Q: An arginine sits among the strands at this site on the target, a cyanophage baseplate Pam3 plug gp18 domain-containing protein from Bacillales. The binder is a 74-residue minibinder.

Target sequence: MGRVIEIKKNMIPYRFEIVLCSELFSFLVDYNAVSDSFSVDLYKDQELIVSGEQLVYGSPLFADFSDTRLPSVDLIPCDEANNETVVTWSNLSESVFLFVVEKDGAL

Starting binder: NKLEKFKDALKEIAKKYGAEPPPIQTFDNPDEPDKLLIAEFPLPKIDKWVEAKMENGKITFTFITKEEFEKLRQ

Here is the predicted structure of the unmutated complex.
Amino acid sequence: MGRVIEIKKNMIPYRFEIVLCSELFSFLVDYNAVSDSFSVDLYKDQELIVSGEQLVYGSPLFADFSDTRLPSVDLIPCDEANNETVVTWSNLSESVFLFVVEKDGAL
Amino acid sequence: NKLEKFKDALKEIAKKYGAEPPPIQTFDNPDEPDKLLIAEFPLPKIDKWVEAKMENGKITFTFITKEEFEKLRQ
């Protein structure tokens, strides 16, 4: 079982602390009911560095950014059972989870 | 440690208002220097959000409206 970032969807929108790669980050989690999609704002040391990053099934968060302040792990929403293809309100924290995936060769 | 102290404070304020605190999660070494910690989460029973901050060993709570919380998101 991989490591999972816990998202309490019934509290959204909310902001919480997370330590990744020995560094402090904050996520502000939001939900858009029109598109049925989740987004995160990423803070490092309480500075906003990414706004409105959508949780896309099977796609690492922040993949389009080359900012050195980003966490050195991949954050991927997926279903380990491979029964899902999208992230929705109904499946997040039920069958689809946001996994912390260490990059190959990282200690 | 500082992170555990903050986590405990979030649990206490949430319990006082019958709410659930947000998680604080660590996936690597949890040692942190003296940094500002911020969490913002709903207190549904009083129709407010609370912004909790910890800085220099001091924990403060600010109770804000949904509109004020939305402004913080920018």

What kind of evidence do we have?

A: Every structure and binding outcome here is a computed prediction, and none comes from an assay.

Q: Binder loop residue Thr26 rests on target Val19, while binder Glu40 pairs backbones with target Arg15 and packs against it. Should I worry about Thr26Pro/Glu40Met?

A: No, predicted binding stays about the same, so the starting binder remains the working design. Both new residues keep those contacts. Binder Arg73 gains a salt bridge to target Asp41, but binder Pro21 and Gln25 lose hydrogen bonds to target Lys8 and Val4, perhaps cancelling the gain.

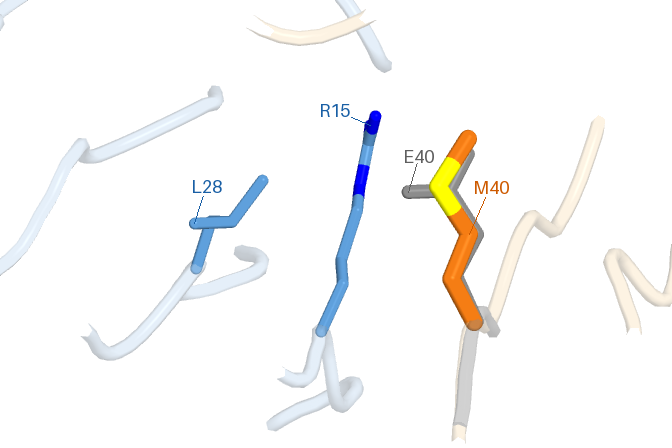
Glu40Met beside target Arg15 and Leu28, with the old side chain gray, the new one orange and target residues blue. Each close-up shows one of several predicted models, with close polar atoms joined by dashes; some don't hold up in repeat predictions, and the text doesn't count them.

Q: At the same positions, against target Val19 and Arg15, is Thr26Ser/Glu40Met better, worse or equivalent?

A: Better, by prediction, and it becomes the working design. The local contacts persist, while binder Pro23, Asp28 and Arg73 add contacts with target Glu6, Ser22 and Asp41. Only position 26 differs from the previous design, so serine seems to suit this loop better than rigid proline. Methionine's own contribution is unresolved.

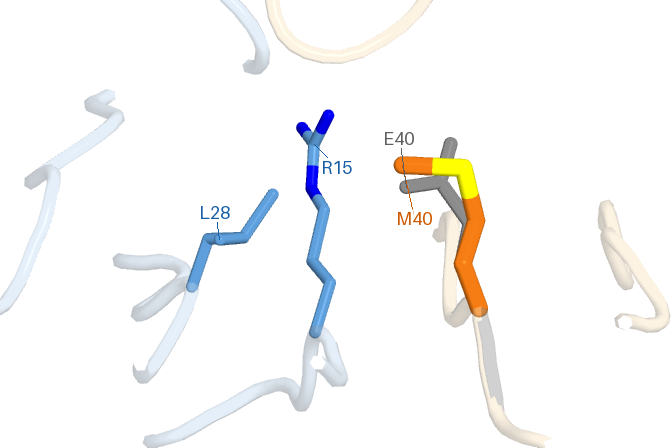
Glu40Met with target Arg15 and Leu28.

Q: Binder Lys7, in the first helix, has no steady target contact. In the loop, Asp28 hydrogen-bonds to the backbone of target Cys21 and Ser22, and Asp31 grazes Ser22. Lys7Glu/Asp28Asn/Asp31Glu: keep or toss?

A: Keep; predicted binding improves, making this the working design. Asn28 now packs on target Leu107 and hydrogen-bonds to its backbone, while neither glutamate makes steady contact. A neutral amide may sit more comfortably near target Glu102, but the substitutions share the credit.

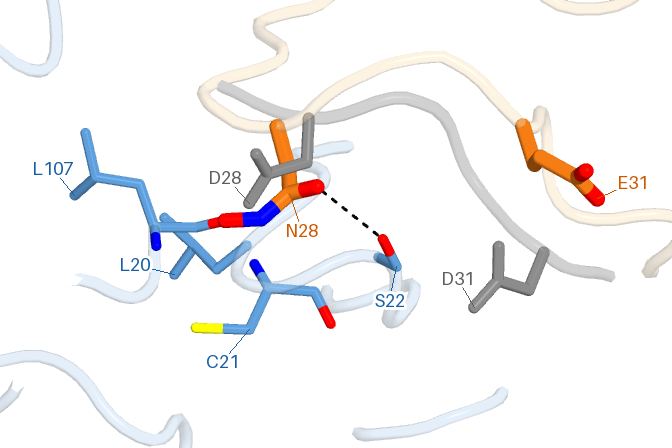
Asp28Asn and Asp31Glu with target Leu20, Cys21, Ser22 and Leu107.

Q: Binder Pro21 brushes target Met11. Trp49, on the binder's second strand, packs on target Pro13 and hydrogen-bonds to its backbone. Should we expect Pro21Ser/Trp49Tyr to help?

A: No, expect a large decline. The complex cannot be placed reliably, so there are no new contacts to read. Losing proline could loosen the loop, or the smaller ring could fit less well.

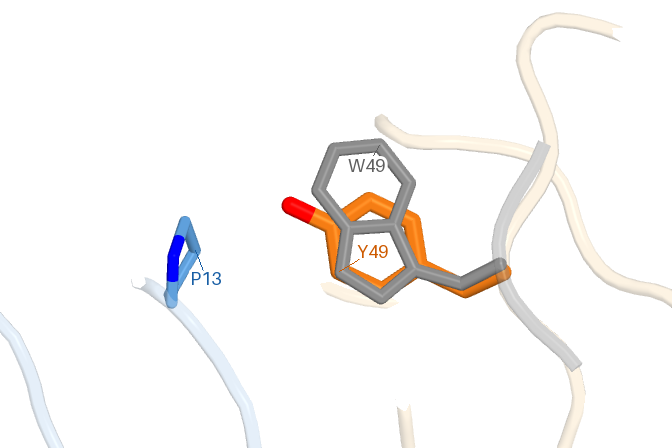
Trp49Tyr, laid onto the working design's pose, with target Pro13.

Q: Binder loop residue Asn29 grazes target Ser22. On the binder's first strand, Leu37 packs on target Leu24, and Ala39 lies lightly against target Arg15 and Glu17. Will Asn29Asp/Leu37Phe/Ala39Val bind worse?

A: Yes, far worse in the prediction. Asp29 makes a backbone hydrogen bond to Ser22, Phe37 also reaches Glu17, and Val39 stays marginal. But binder Ile24, Pro33 and Lys35 lose their packing on the target, so the added bulk may displace the neighbouring loop.

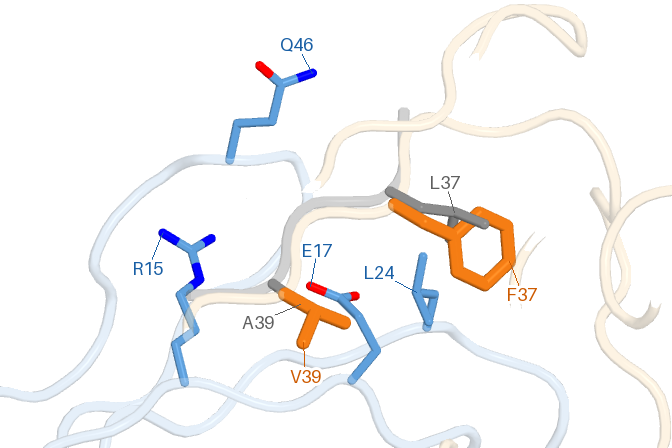
Leu37Phe and Ala39Val with target Arg15, Glu17, Leu24 and Gln46.

Q: Binder Phe27 nestles among target Arg3, Val4, Ile5, Ile18, Leu20 and Val100, pairing backbones with Val19. Binder Pro33 rests on target Leu24. Is Phe27His/Pro33Asp cause for concern?

A: Yes, binding is predicted to worsen. His27 hydrogen-bonds to Arg3 but loses Val4 and Ile5, and Asp33 has no steady contact. A smaller, polar ring probably suits this greasy pocket less well, though Asp33 may contribute.

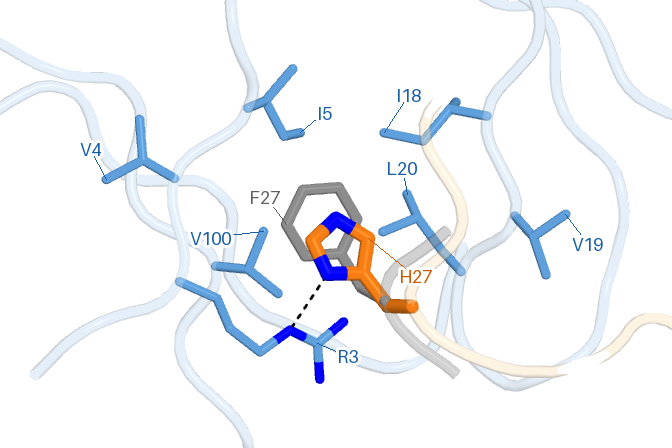
Phe27His with target Arg3, Val4, Ile5, Ile18, Val19, Leu20 and Val100.

Q: With binder Pro33 on target Leu24 and binder Trp49 on target Pro13, how does Pro33Ser/Trp49Tyr compare?

A: It is predicted to be about equivalent, and the working design stays. Ser33 lets go of Leu24, and Tyr49 keeps the hydrogen bond to Pro13 without the packing. Since tyrosine is tolerated here, Pro21Ser becomes the likelier cause of the earlier collapse.

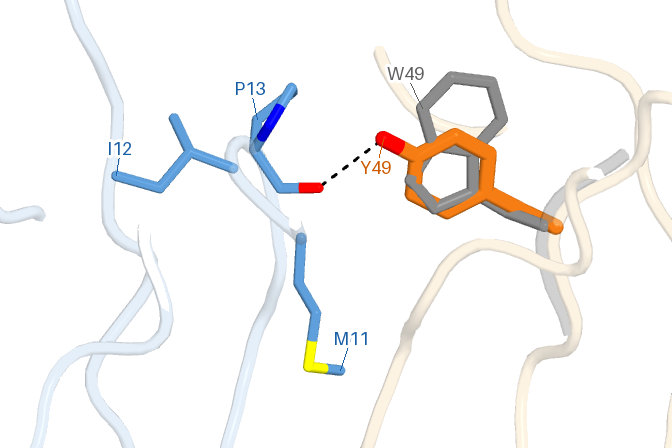
Trp49Tyr with target Met11, Ile12 and Pro13.

Q: Binder Phe27 occupies its pocket, and Phe41, on the first strand, only skims target Tyr14. Keep or toss Phe27Ile/Phe41Leu?

A: Toss; predicted binding falls sharply. Ile27 adds a backbone bond to target Cys21 but loses Val4 and Ile18, and Leu41 just brushes target Met11. Hydrophobicity alone may not replace a broad, flat ring, and Phe41 may also support the binder's fold.

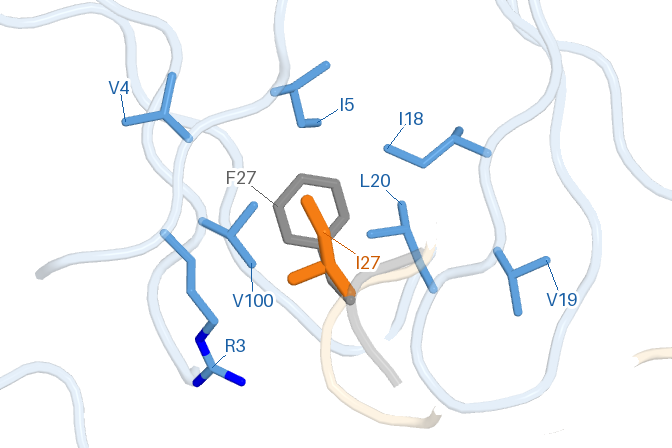
Phe27Ile with target Arg3, Val4, Ile5, Ile18, Val19, Leu20 and Val100.

Q: Binder Glu20 forms a salt bridge with target Lys8, and Pro21 brushes target Met11. Phe69, in the binder's second helix, covers target Pro13, Tyr14 and Leu28. Would Glu20Gln/Pro21Asp/Phe69Ile improve things?

A: No, expect a steep drop, with no dependable bound arrangement. A charge pair, a loop proline and an aromatic cover all go together, so none can be singled out.

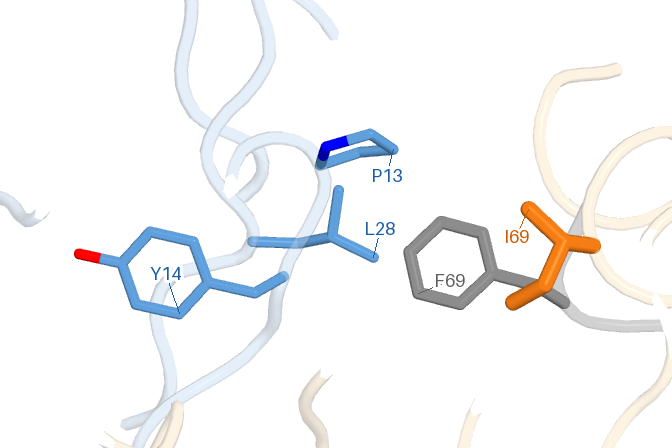
Phe69Ile, laid onto the working design's pose, with target Pro13, Tyr14 and Leu28.

Q: Binder Ile38 packs on target Arg15 and Gln46, with a backbone hydrogen bond to target Glu17. Changing it along with the pocket residue, does Phe27Asn/Ile38Arg bind worse?

A: Yes, the prediction is far worse. Asn27 only grazes target Arg3 and Val19. Arg38 keeps the backbone bond but loses the packing and puts positive charge near Arg15. A vacated pocket and repulsion are both plausible causes.

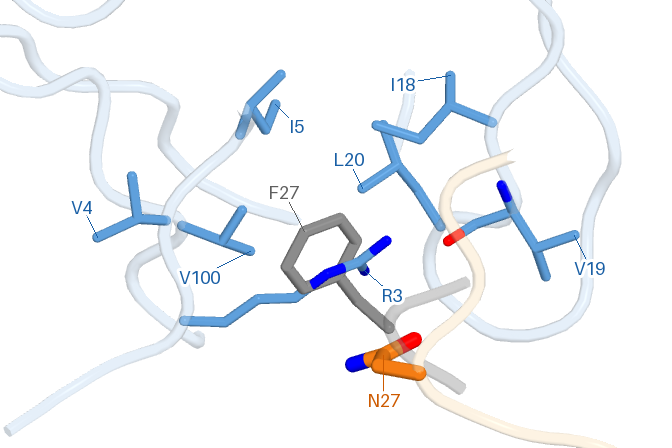
Phe27Asn with target Arg3, Val4, Ile5, Ile18, Val19, Leu20 and Val100.

Q: Binder Glu20 pairs with target Lys8, and binder Leu37 lies on target Leu24. Might Glu20Phe/Leu37Ile harm binding?

A: Yes, it is predicted to weaken. Ile37 keeps Leu24 and adds target Glu17, whereas Phe20 gives up the salt bridge and hardly touches target Met11. That lost charge pair is a plausible cost, though it is not isolated.

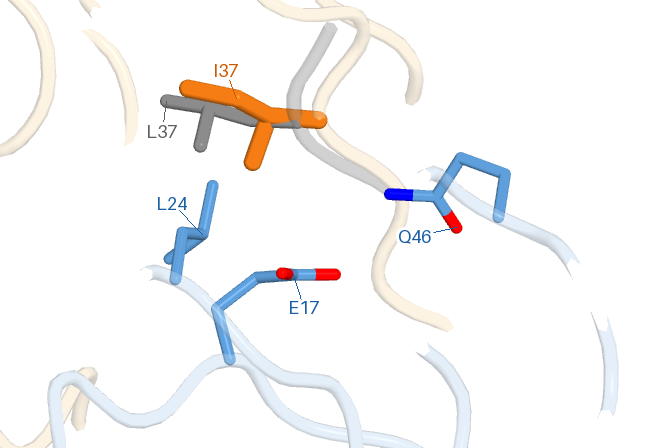
Leu37Ile with target Glu17, Leu24 and Gln46.

Q: Binder Phe41 and Lys66, the latter in the second helix, only skim target Tyr14 and Pro13 respectively. How would you rate Phe41Ile/Lys66Ala?

A: Far worse, with no trustworthy complex predicted. Such faint contacts do not explain it. Both designs replacing Phe41 fare badly, which hints at a structural role within the binder.

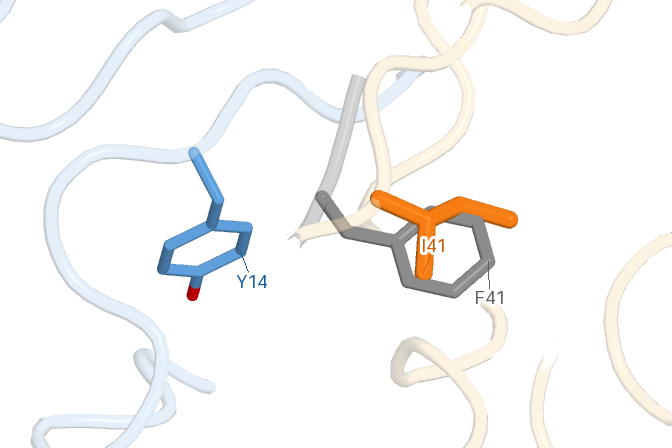
Phe41Ile, laid onto the working design's pose, with target Tyr14.

Q: Binder Pro21 brushes target Met11, and binder Pro23 packs on target Lys8. Is Pro21Tyr/Pro23Phe one to keep?

A: Toss it; predicted binding is much poorer, and the binder's position becomes uncertain. The prolines may hold this loop in shape, and large rings could also crowd the target.

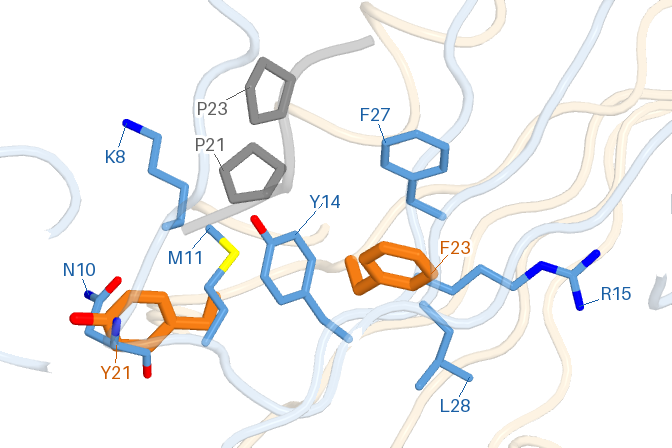
Pro21Tyr and Pro23Phe, laid onto the working design's pose, near target Lys8, Asn10, Met11 and Tyr14.

Q: Binder Glu20 bridges to target Lys8, and binder Trp49 holds target Pro13. If we introduce Glu20Gly/Trp49Leu, should binding improve?

A: No, a large decline is expected, without a reliable placement. Glycine removes the charge and adds flexibility, while leucine lacks the hydrogen-bond donor that tryptophan and tyrosine offer. Either could matter.

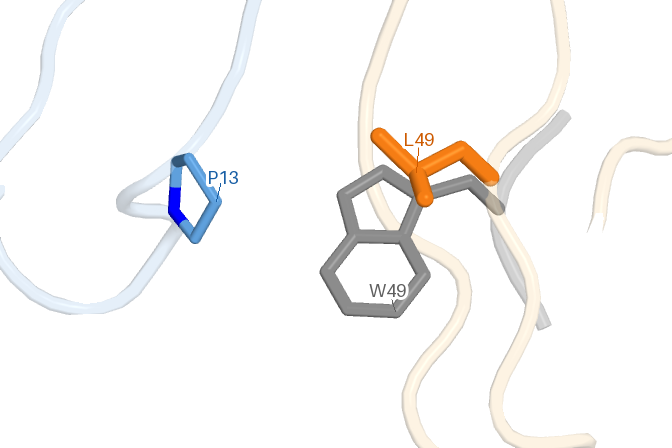
Trp49Leu, laid onto the working design's pose, with target Pro13.

Q: Binder Phe27 sits in the pocket, and binder Met40 lies along target Arg15. Is Phe27Tyr/Met40Lys going to bind worse?

A: Yes, much worse by prediction. Tyr27 keeps the pocket contacts and adds a hydrogen bond to the backbone of target Val4. Lys40 keeps the backbone pairing but brings like charge near Arg15, and binder Ile38 stops packing there. Repulsion is the more visible explanation, although burying a hydroxyl may also cost something.

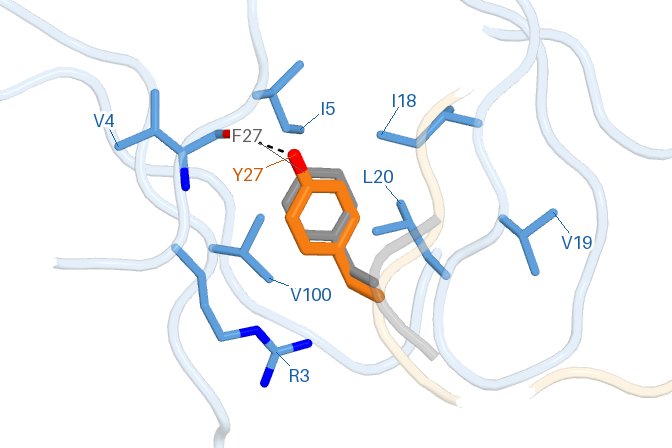
Phe27Tyr with target Arg3, Val4, Ile5, Ile18, Val19, Leu20 and Val100.

Q: Phe6, in the binder's first helix, grazes target Glu17, and binder Glu20 pairs with target Lys8. Should Phe6Pro/Glu20Phe worry me?

A: Yes, predicted binding drops steeply and no clear complex emerges. Phe20 allowed a defined complex earlier, so suspicion falls on proline disrupting the helix.

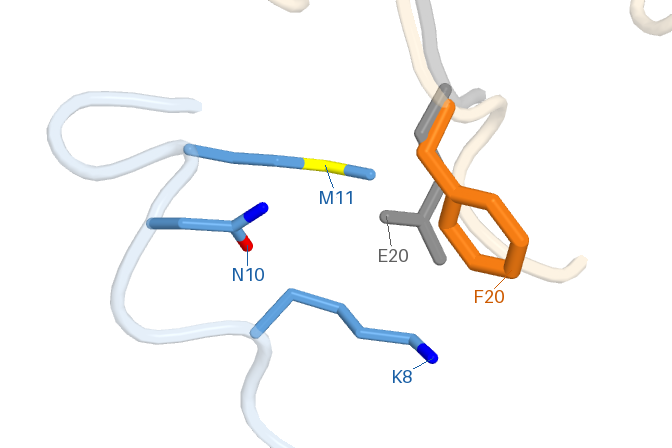
Glu20Phe, laid onto the working design's pose, with target Lys8, Asn10 and Met11.

Q: Binder Gln25 hydrogen-bonds to the backbone of target Glu6 and pairs backbones with Glu17 and Val19. Binder Leu37 rests on target Leu24. Binder Arg73 bridges to target Asp30 and Asp41, packs on Leu28 and makes a backbone hydrogen bond to Tyr43. Is Gln25Met/Leu37Arg/Arg73Lys better, worse or equivalent?

A: Worse, as modelled. Met25 adds packing on target Ile5, Phe16 and Ile18 but loses the Glu6 hydrogen bond. Arg37 trades Leu24 for a salt bridge to Glu17, and Lys73 loses Asp41 and Tyr43. The new contacts apparently fail to repay those lost.

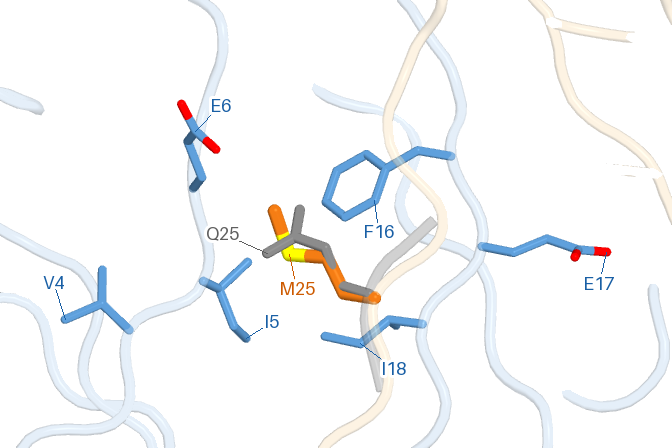
Gln25Met with target Val4, Ile5, Glu6, Phe16, Glu17 and Ile18.

Q: Binder Glu20 meets target Lys8, Asn28 meets target Leu107, and Arg73 meets target Asp30 and Asp41. Glu20Tyr/Asn28Asp/Arg73Val: keep or toss?

A: Toss; predicted binding worsens. Tyr20 only brushes target Met11, Asp28 returns to target Cys21 and Ser22, and Val73 retains just the packing on target Leu28. The lost salt bridges probably contribute.

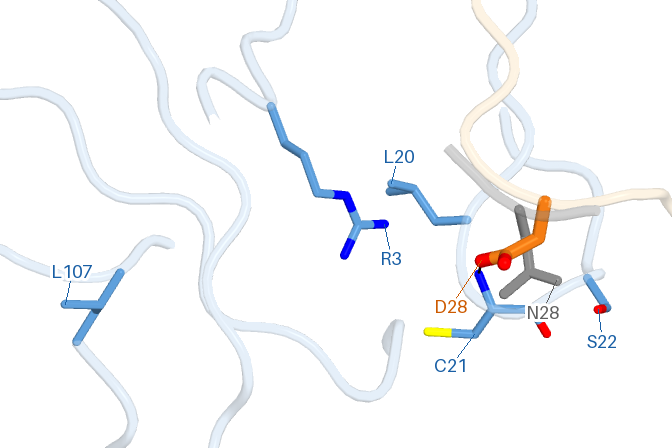
Asn28Asp with target Arg3, Leu20, Cys21, Ser22 and Leu107.

Q: Which design comes out best overall?

A: The one carrying Lys7Glu/Thr26Ser/Asp28Asn/Asp31Glu/Glu40Met. It is predicted to bind far better than the start, with a confidently modelled interface.

Final binder: NKLEKFEDALKEIAKKYGAEPPPIQSFNNPEEPDKLLIAMFPLPKIDKWVEAKMENGKITFTFITKEEFEKLRQ

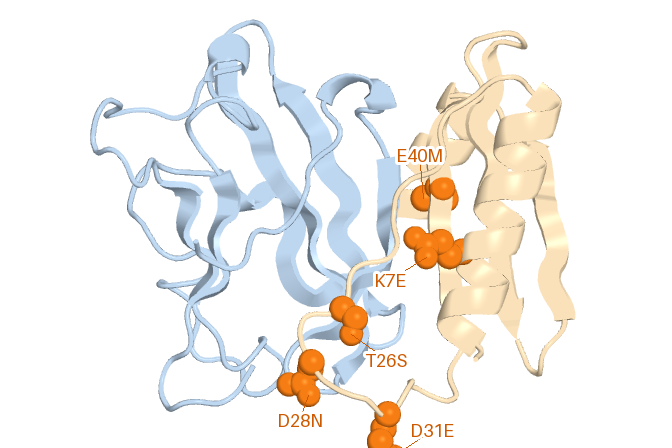
The final complex, with the target pale blue, the binder pale orange and side chains that differ from the start as orange spheres.

Q: What does this target want from a binder?

A: The predictions favor backbone pairing from binder Gln25, Phe27 and Met40 to target Arg15, Glu17 and Val19, with phenylalanine at 27 filling the hydrophobic pocket. They favor nonpolar side chains at binder 38 and 40 beside target Arg15, and leucine at 37 on target Leu24. Around target Pro13, they favor binder Phe69 and a hydrogen-bonding aromatic at 49.

At the edges, they favor an acid at binder 20 for target Lys8 and arginine at 73 for target Asp30 and Asp41. The preferred loop has Ser26 and Asn28, while Pro33 appears replaceable.

They disfavor positive charge beside target Arg15, smaller or more polar residues at binder 27, proline in the first helix, and replacing binder Pro21 or Phe41 despite their faint contacts. Substitutions always come in groups here, so each single-position preference remains an inference.